Designing a nanobody against a bacterial thioesterase domain-containing protein

We begin with a nanobody that sits against a largely helical surface of a bacterial thioesterase domain-containing protein, using all three CDR loops and part of its framework. Every structure and binding effect here is computed, not measured.

The target sequence, possibly one domain of the protein: MDTVSAAGLDDEGTALFHRTMPFTERLGIEVLRHSRELVVARLAHDASLCTLGGALHGGVLMSLADSAAAVCAFLNLPEGAQGTTTIESKTNFLRPVRGGHATASARPLHAGGRVIVVETEVRDDEGHLVAKVSQSQAVLRA

The starting nanobody: QVQLQESGGGLVQPGGSLRLSCAASGFSLSEYGTYWVRQAPEKGLEWVSTIMRDGSRTYYKDSVKGRFTVSRDNAKNTLYLQMNSLKPEDAAQYYCATGPSLWNRPKEYRGQGTQVTVSS

This is the structural model for those sequences.
Amino acid sequence: MDTVSAAGLDDEGTALFHRTMPFTERLGIEVLRHSRELVVARLAHDASLCTLGGALHGGVLMSLADSAAAVCAFLNLPEGAQGTTTIESKTNFLRPVRGGHATASARPLHAGGRVIVVETEVRDDEGHLVAKVSQSQAVLRA
Amino acid sequence: QVQLQESGGGLVQPGGSLRLSCAASGFSLSEYGTYWVRQAPEKGLEWVSTIMRDGSRTYYKDSVKGRFTVSRDNAKNTLYLQMNSLKPEDAAQYYCATGPSLWNRPKEYRGQGTQVTVSS
Repeated sequence: MDTVSAAGLDDEGTALFHRTMPFTERLGIEVLRHSRELVVARLAHDASLCTLGGALHGGVLMSLADSAAAVCAFLNLPEGAQGTTTIESKTNFLRPVRGGHATASARPLHAGGRVIVVETEVRDDEGHLVAKVSQSQAVLRA
Repeated sequence: QVQLQESGGGLVQPGGSLRLSCAASGFSLSEYGTYWVRQAPEKGLEWVSTIMRDGSRTYYKDSVKGRFTVSRDNAKNTLYLQMNSLKPEDAAQYYCATGPSLWNRPKEYRGQGTQVTVSS
């Protein structure tokens, strides 16, 4: 049984997202987990975030995945690095989201000294893969 | 030079109150979000509360919601944590902190801490 409960919310992660990326607060993004190995964030389906057909807008899914990947990359920064910037993000959209939540799970695929690549899967409440995202981040140094 | 200095800790009985202060220098609190963390003996750092850089929103660990209030005074460049209804599990060294940024930012800055002891 899939469980997404209030007890599973990561308030520290949510504060981190909203503090560093105010757009994530505007989107209502909540964090379920944040670590070097895995960042999990979600947003609720809402009519204001949809296309005319009632599915979440693709740009909303892209924004959710981008935000999760950015924090994942940040948590994987090598010592001495000051930050990251996005070089590329590619999204394959596989299924619509017409209710419940969209949940992004971001993992480092490669964490090098100059480039970090993050793979993110977006799933609906039933576990169906909704989108797959690959994002490359440059490592910024002083 | 960025510096943070905590004060206001002490010994209180369960149910008591304390107000912690965090004086910031070398930067303005309006430039960065700031947060409180705590560390009990033989435990890791635990996030307690965050206030957004514009003061628009505050966030709390679930176990302190309704009992703790984070605030700031921009004129004094000082962050506060009002702690009410204190419990033995709140006893810890409390630190205020700022950083990190996802873009271009120095490491997390944290003060020396102030001790809160709750004894029955």

Numbering runs sequentially along each chain and follows no antibody scheme. The binder's Y35, T50, M52 and Y59 gather around target A15, H18 and R19, while its W47 lies on D11, E12 and A15. Binder R57 and K65 form salt bridges with target E25 and D11, respectively. In CDR3, P100 rests on target F74, and L102 touches M21 and shares a backbone hydrogen bond with T84. Each round mutates the best design so far, which we call the working design.

Round one is M52→E + G99→D. In CDR2, M52 lies against target H18 and R19, and in CDR3, G99 grazes R19. The pair is expected to weaken the complex greatly and is dropped. No reliable pose emerges, so we can only guess that burying two acids costs more than the nearby arginine repays.

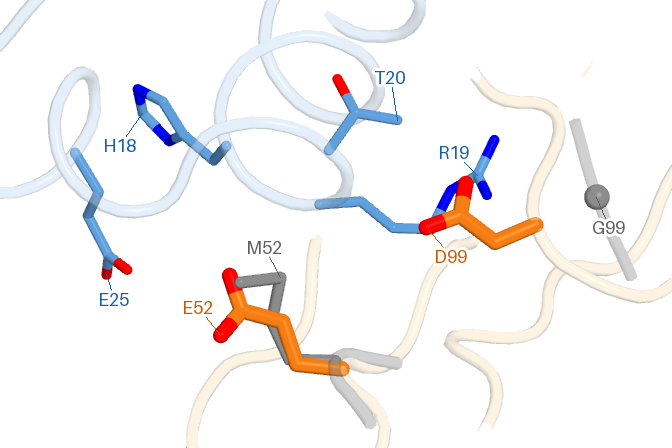
M52→E + G99→D overlaid on the earlier pose near target H18, R19 and E25, with old side chains gray, new ones orange and target residues blue. Only one of the repeated predictions is pictured each time, with dashes for its possible hydrogen bonds; a bond that most other predictions lack is treated as absent in the text.

Round two tries N104→M, at a CDR3 position that brushes target Q82. In our computational screen, this is predicted to strengthen binding, and it enters the working design. Methionine only skims target Q82, G83, T84 and L140, but its neighbours shift. Binder W103 gains a backbone hydrogen bond with T84 and R105 engages L77 and A81, while P100 leaves F74. The benefit may come from reseating the loop.

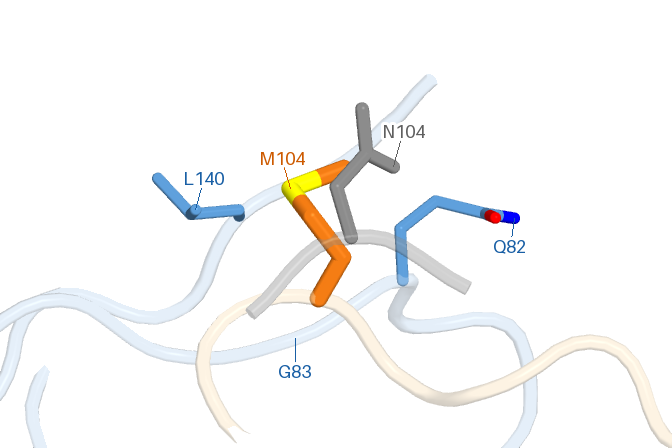
N104→M beside target Q82, G83 and L140.

Round three is G33→Y, where the CDR1 glycine just reaches target R19. Per the model, binding moves sharply downward, and glycine stays. The variant finds no dependable placement, perhaps because a ring has no room here.

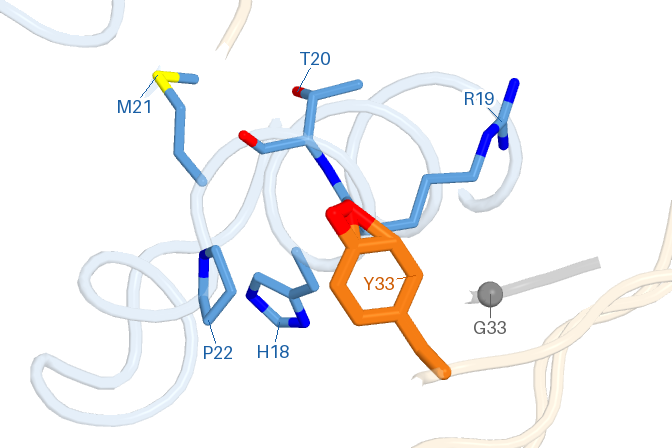
G33→Y beside target H18 through P22.

Round four pairs G33→A + W103→F. G33 grazes target R19, while W103 in CDR3 rests on A70 and bonds to the T84 backbone. In this variant, predicted recognition of the target is poorer, so neither is kept. Alanine now presses on R19, and phenylalanine keeps both contacts and adds target M21. These contacts do not explain the loss.

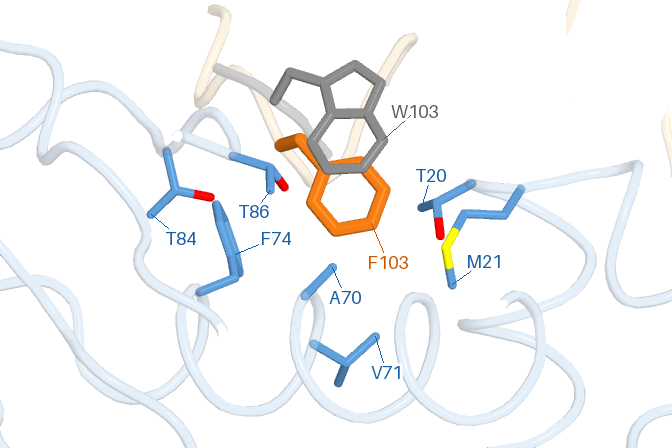
W103→F among target M21, A70, F74 and T84.

Round five brings R57→K + W103→T. R57 in CDR2 now only brushes target H18 and E25, and W103 holds A70 and T84. We expect a weaker complex and keep the working design. Lysine makes the same light contacts, but threonine loses the packing and backbone bond, merely skimming target G83, T84 and L140. That suggests the missing ring matters, though the mutations are not separated.

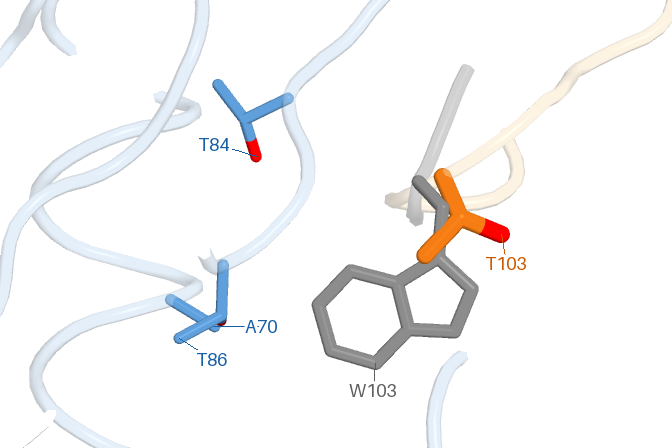
W103→T near target A70, T84 and T86.

Round six is Y35→M + G99→D. Y35 in CDR1 leans on target R19, which G99 touches lightly. Our screen predicts much weaker binding, and both are discarded. There is no trustworthy pose to read. Aspartate 99 also appeared in round one, which makes it a suspect without isolating it.

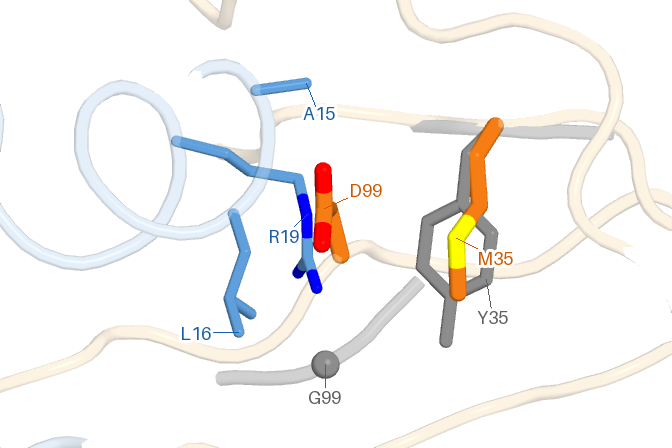
Y35→M + G99→D overlaid on the earlier pose near target A15, L16 and R19.

Round seven tries Y59→L + R105→S. Y59 in CDR2 covers target T14, A15 and H18, hydrogen bonding to the histidine. R105 in CDR3 lies along target F74, L77, A81 and Q82, bonding to the backbone of the last three. Modelled binding falls steeply, and the pair is set aside. No clear pose remains, and either mutation could plausibly cost both packing and hydrogen bonds.

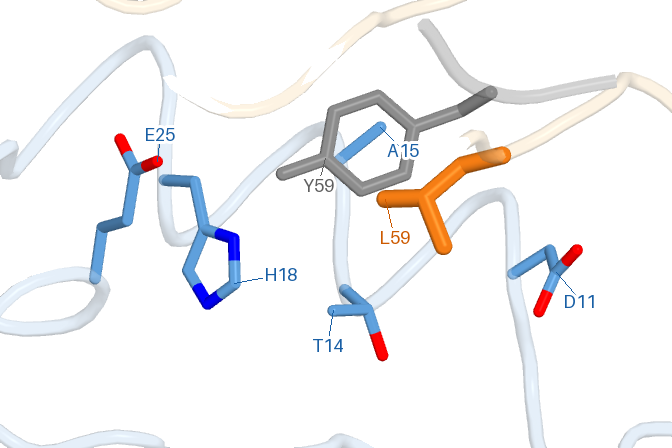
Y59→L beside target T14, A15 and H18.

Round eight is R57→L + R105→L, replacing the arginine near target H18 and E25 and the one along F74, L77, A81 and Q82. Predicted recognition is far poorer, so both arginines stay. The variant cannot be placed reliably, possibly because leucine supplies neither their charge nor their side-chain hydrogen bonds.

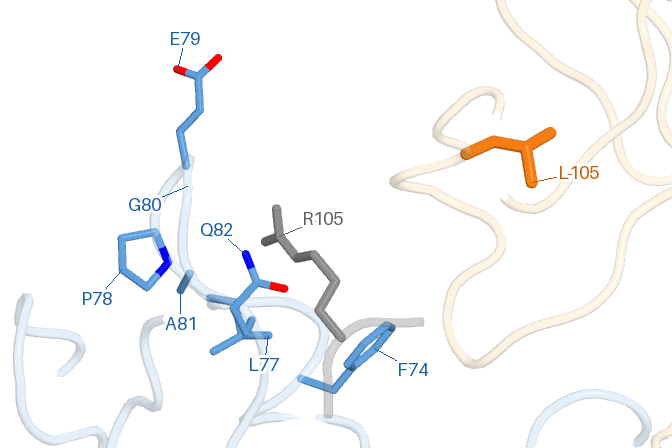
R105→L overlaid on the earlier pose near target F74, L77, A81 and Q82.

Round nine combines S56→G + R105→N. S56 in CDR2 grazes target E25, and R105 holds the same patch as before. The pair is expected to weaken the complex and is dropped. Neither new residue keeps a steady contact. Binder L102 also leaves target M21, P106 leaves F74, and W103 loses its T84 bond, suggesting that the long arginine helps seat CDR3.

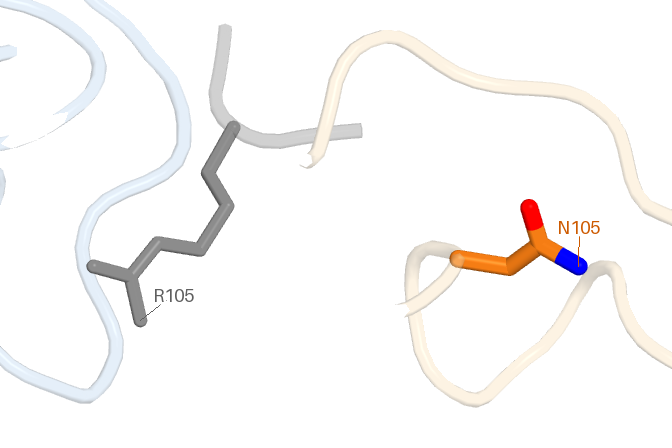
R105→N with the old binder overlaid on the new pose and no target residue near enough to draw.

Round ten is R57→G + P106→S. R57 lightly meets target H18 and E25, and P106 in CDR3 sits on F74. The screen predicts a large loss of binding, and we keep neither. No convincing pose appears. Adding a glycine and removing a proline may each loosen a loop.

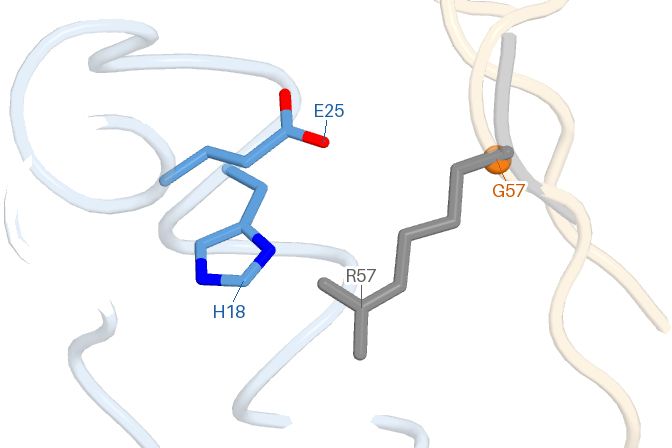
R57→G overlaid on the earlier pose near target H18 and E25.

Round eleven tries G33→L, at the glycine bordering target R19. Per the model, binding drops far below that of the working design, which stands. As with tyrosine, the pose is unresolved, so bulk here probably crowds the target.

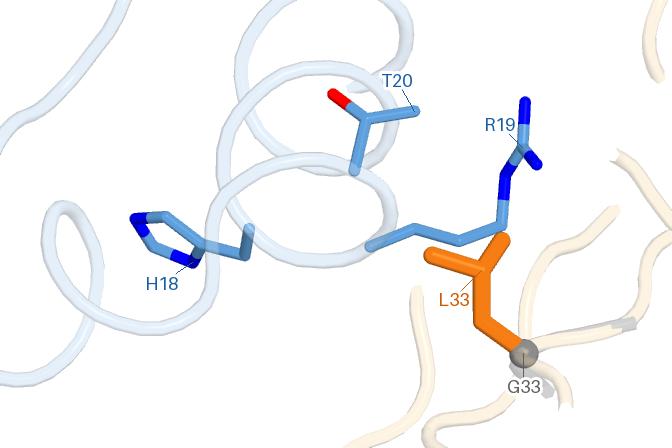
G33→L overlaid on the earlier pose near target H18, R19 and T20.

Round twelve pairs L29→F + E108→D, in CDR1 and CDR3. Neither old residue touches the target steadily. Predicted recognition is better, and both are carried forward. F29 still makes no steady contact, but D108 forms a salt bridge with target R19, perhaps because the shorter acid positions its charge better. Meanwhile, binder W103 and R105 lose their bonds to T84 and A81, and P106 leaves F74. The bridge is a plausible cause, though F29 could contribute indirectly.

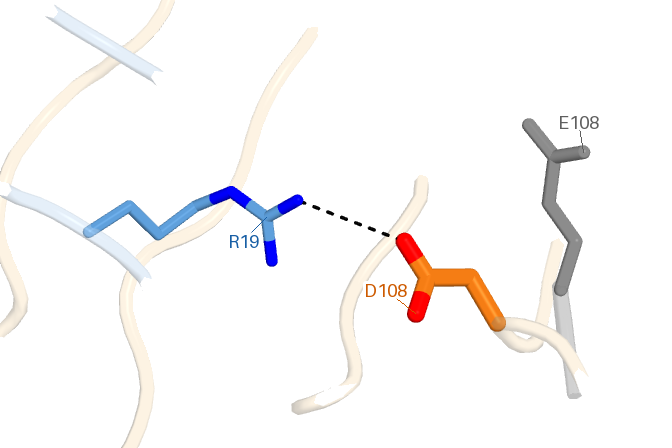
E108→D beside target R19.

Round thirteen is G99→S, at the CDR3 glycine that brushes target R19. This is expected to leave the complex about unchanged, so glycine remains. Serine makes the same faint contact, suggesting that a small neutral side chain fits but adds little.

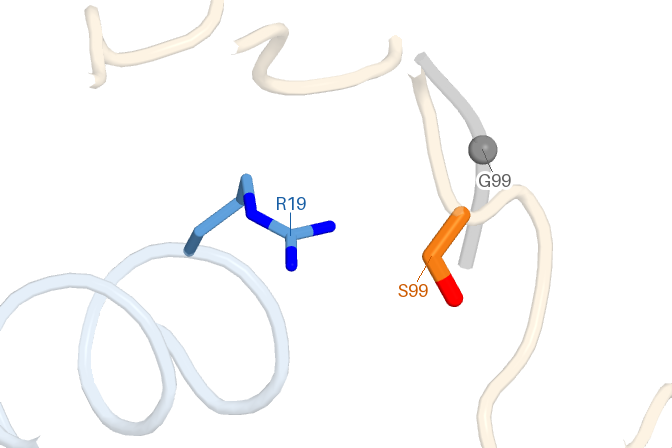
G99→S beside target R19.

Round fourteen brings Y35→D + Y59→R. Y35 rests on target R19, and Y59 on A15 and H18, with its hydrogen bond to H18. Our screen predicts far weaker binding, and both tyrosines stay. With no dependable pose, we can only infer that these charges substitute poorly for ring packing at one or both sites.

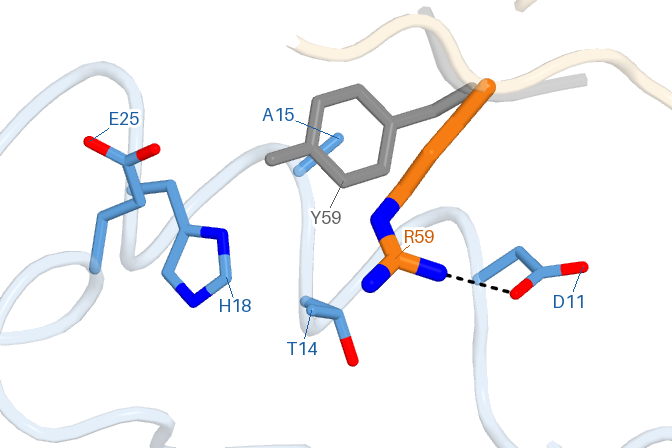
Y59→R near target D11, A15 and H18.

Round fifteen tries Y35→F, removing the hydroxyl from the ring on target R19. Modelled binding moves neither clearly up nor down, and we retain tyrosine. Phenylalanine lies on R19 too, so the hydroxyl seems dispensable.

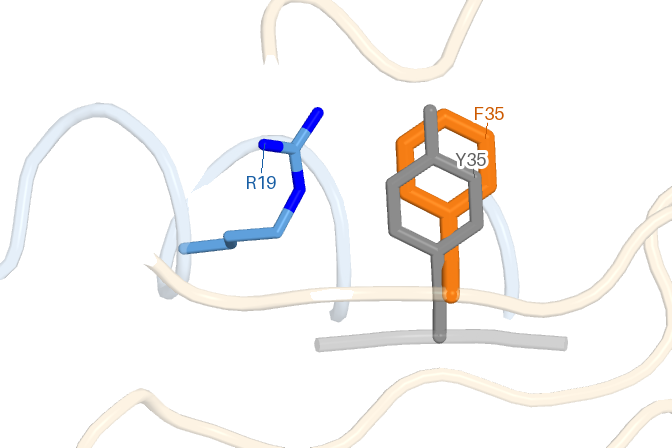
Y35→F beside target R19.

Round sixteen is M52→L + D54→S, both in CDR2. M52 lies against target H18 and R19, while D54 has no lasting contact. Predicted recognition improves, and both join the working design. Leucine keeps the same partners and serine stays off the target, so the contacts leave the gain unexplained. A less flexible side chain or the removal of a charge might help.

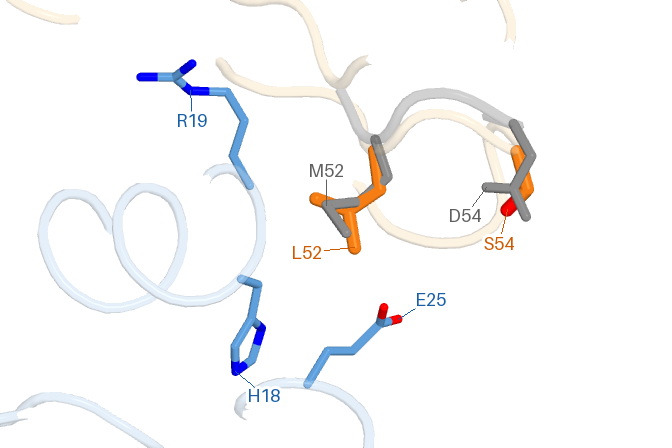
M52→L + D54→S near target H18, R19 and E25.

Round seventeen takes W103→F alone, with the tryptophan now resting on target A70 and T84. We expect an essentially unchanged complex, and tryptophan stays. Phenylalanine only grazes target G83, so that packing appears dispensable here. This points toward G33→A as the trouble in round four, although the background has since changed.

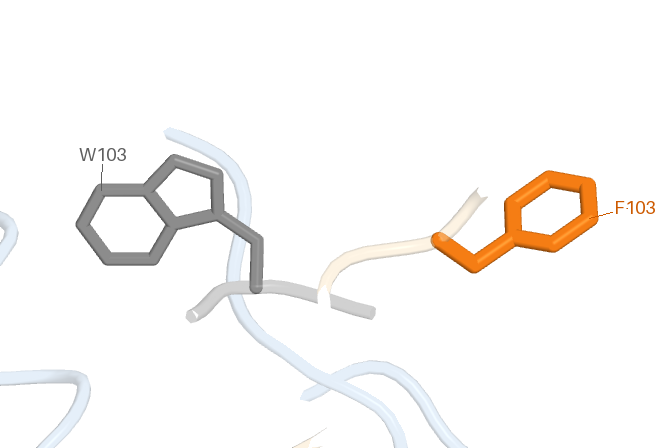
W103→F with the old binder overlaid on the new pose and no target residue near enough to draw.

Round eighteen combines G99→P + W103→F. The G99 backbone now hydrogen bonds to target R19, and W103 rests on A70 and T84. The screen predicts much weaker binding, and the pair is dropped. Proline loses the bond and just brushes R19, phenylalanine skims target G83, T84 and L140, and binder P106 loses its contact with Q82. Since W103→F alone changed little, proline is the likely cause, perhaps by constraining the backbone.

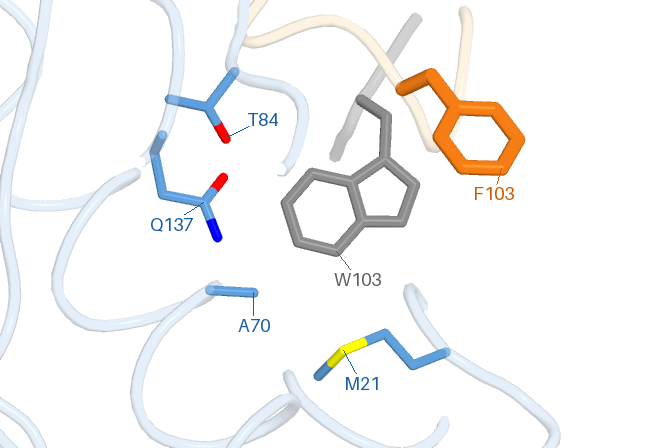
W103→F near target M21, A70, T84 and Q137.

The best design overall is the one from round sixteen, carrying L29→F + M52→L + D54→S + N104→M + E108→D. It is predicted to bind far better than the start, with moderate confidence in the modelled interface.

Its sequence: QVQLQESGGGLVQPGGSLRLSCAASGFSFSEYGTYWVRQAPEKGLEWVSTILRSGSRTYYKDSVKGRFTVSRDNAKNTLYLQMNSLKPEDAAQYYCATGPSLWMRPKDYRGQGTQVTVSS

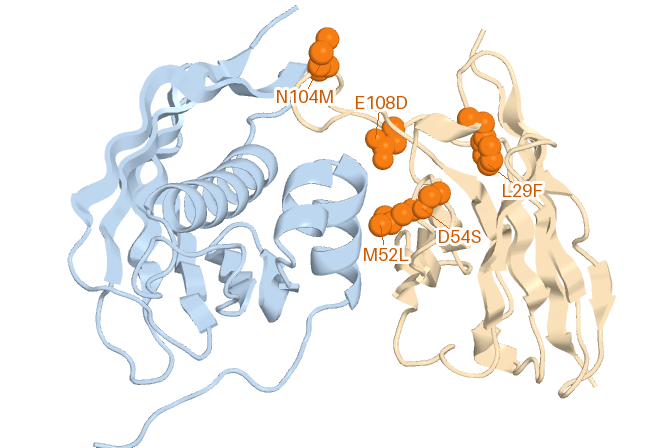
The final complex, with the target pale blue, the binder pale orange and side chains that differ from the start as orange spheres.

So what does this target want? The predictions favor surrounding its R19 with an aromatic ring at binder position 35, a hydrophobic side chain such as leucine at 52, aspartate at 108 and the backbone of a small residue at 99. Nearby, they retain binder Y59 on target A15 and H18, and R57 by E25. Binder W47, T50 and K65 also hold the helix, though they were never varied.

For the patch around target A70, F74 and Q82 to T84, the predictions favor methionine at binder 104 and a ring at 103, with L102, R105 and P106 left in place. They disfavor bulk at 33 and proline at 99. On the less certain evidence of paired mutations, they also argue against aspartate at 99, charges in place of the interface tyrosines, and shortening R105.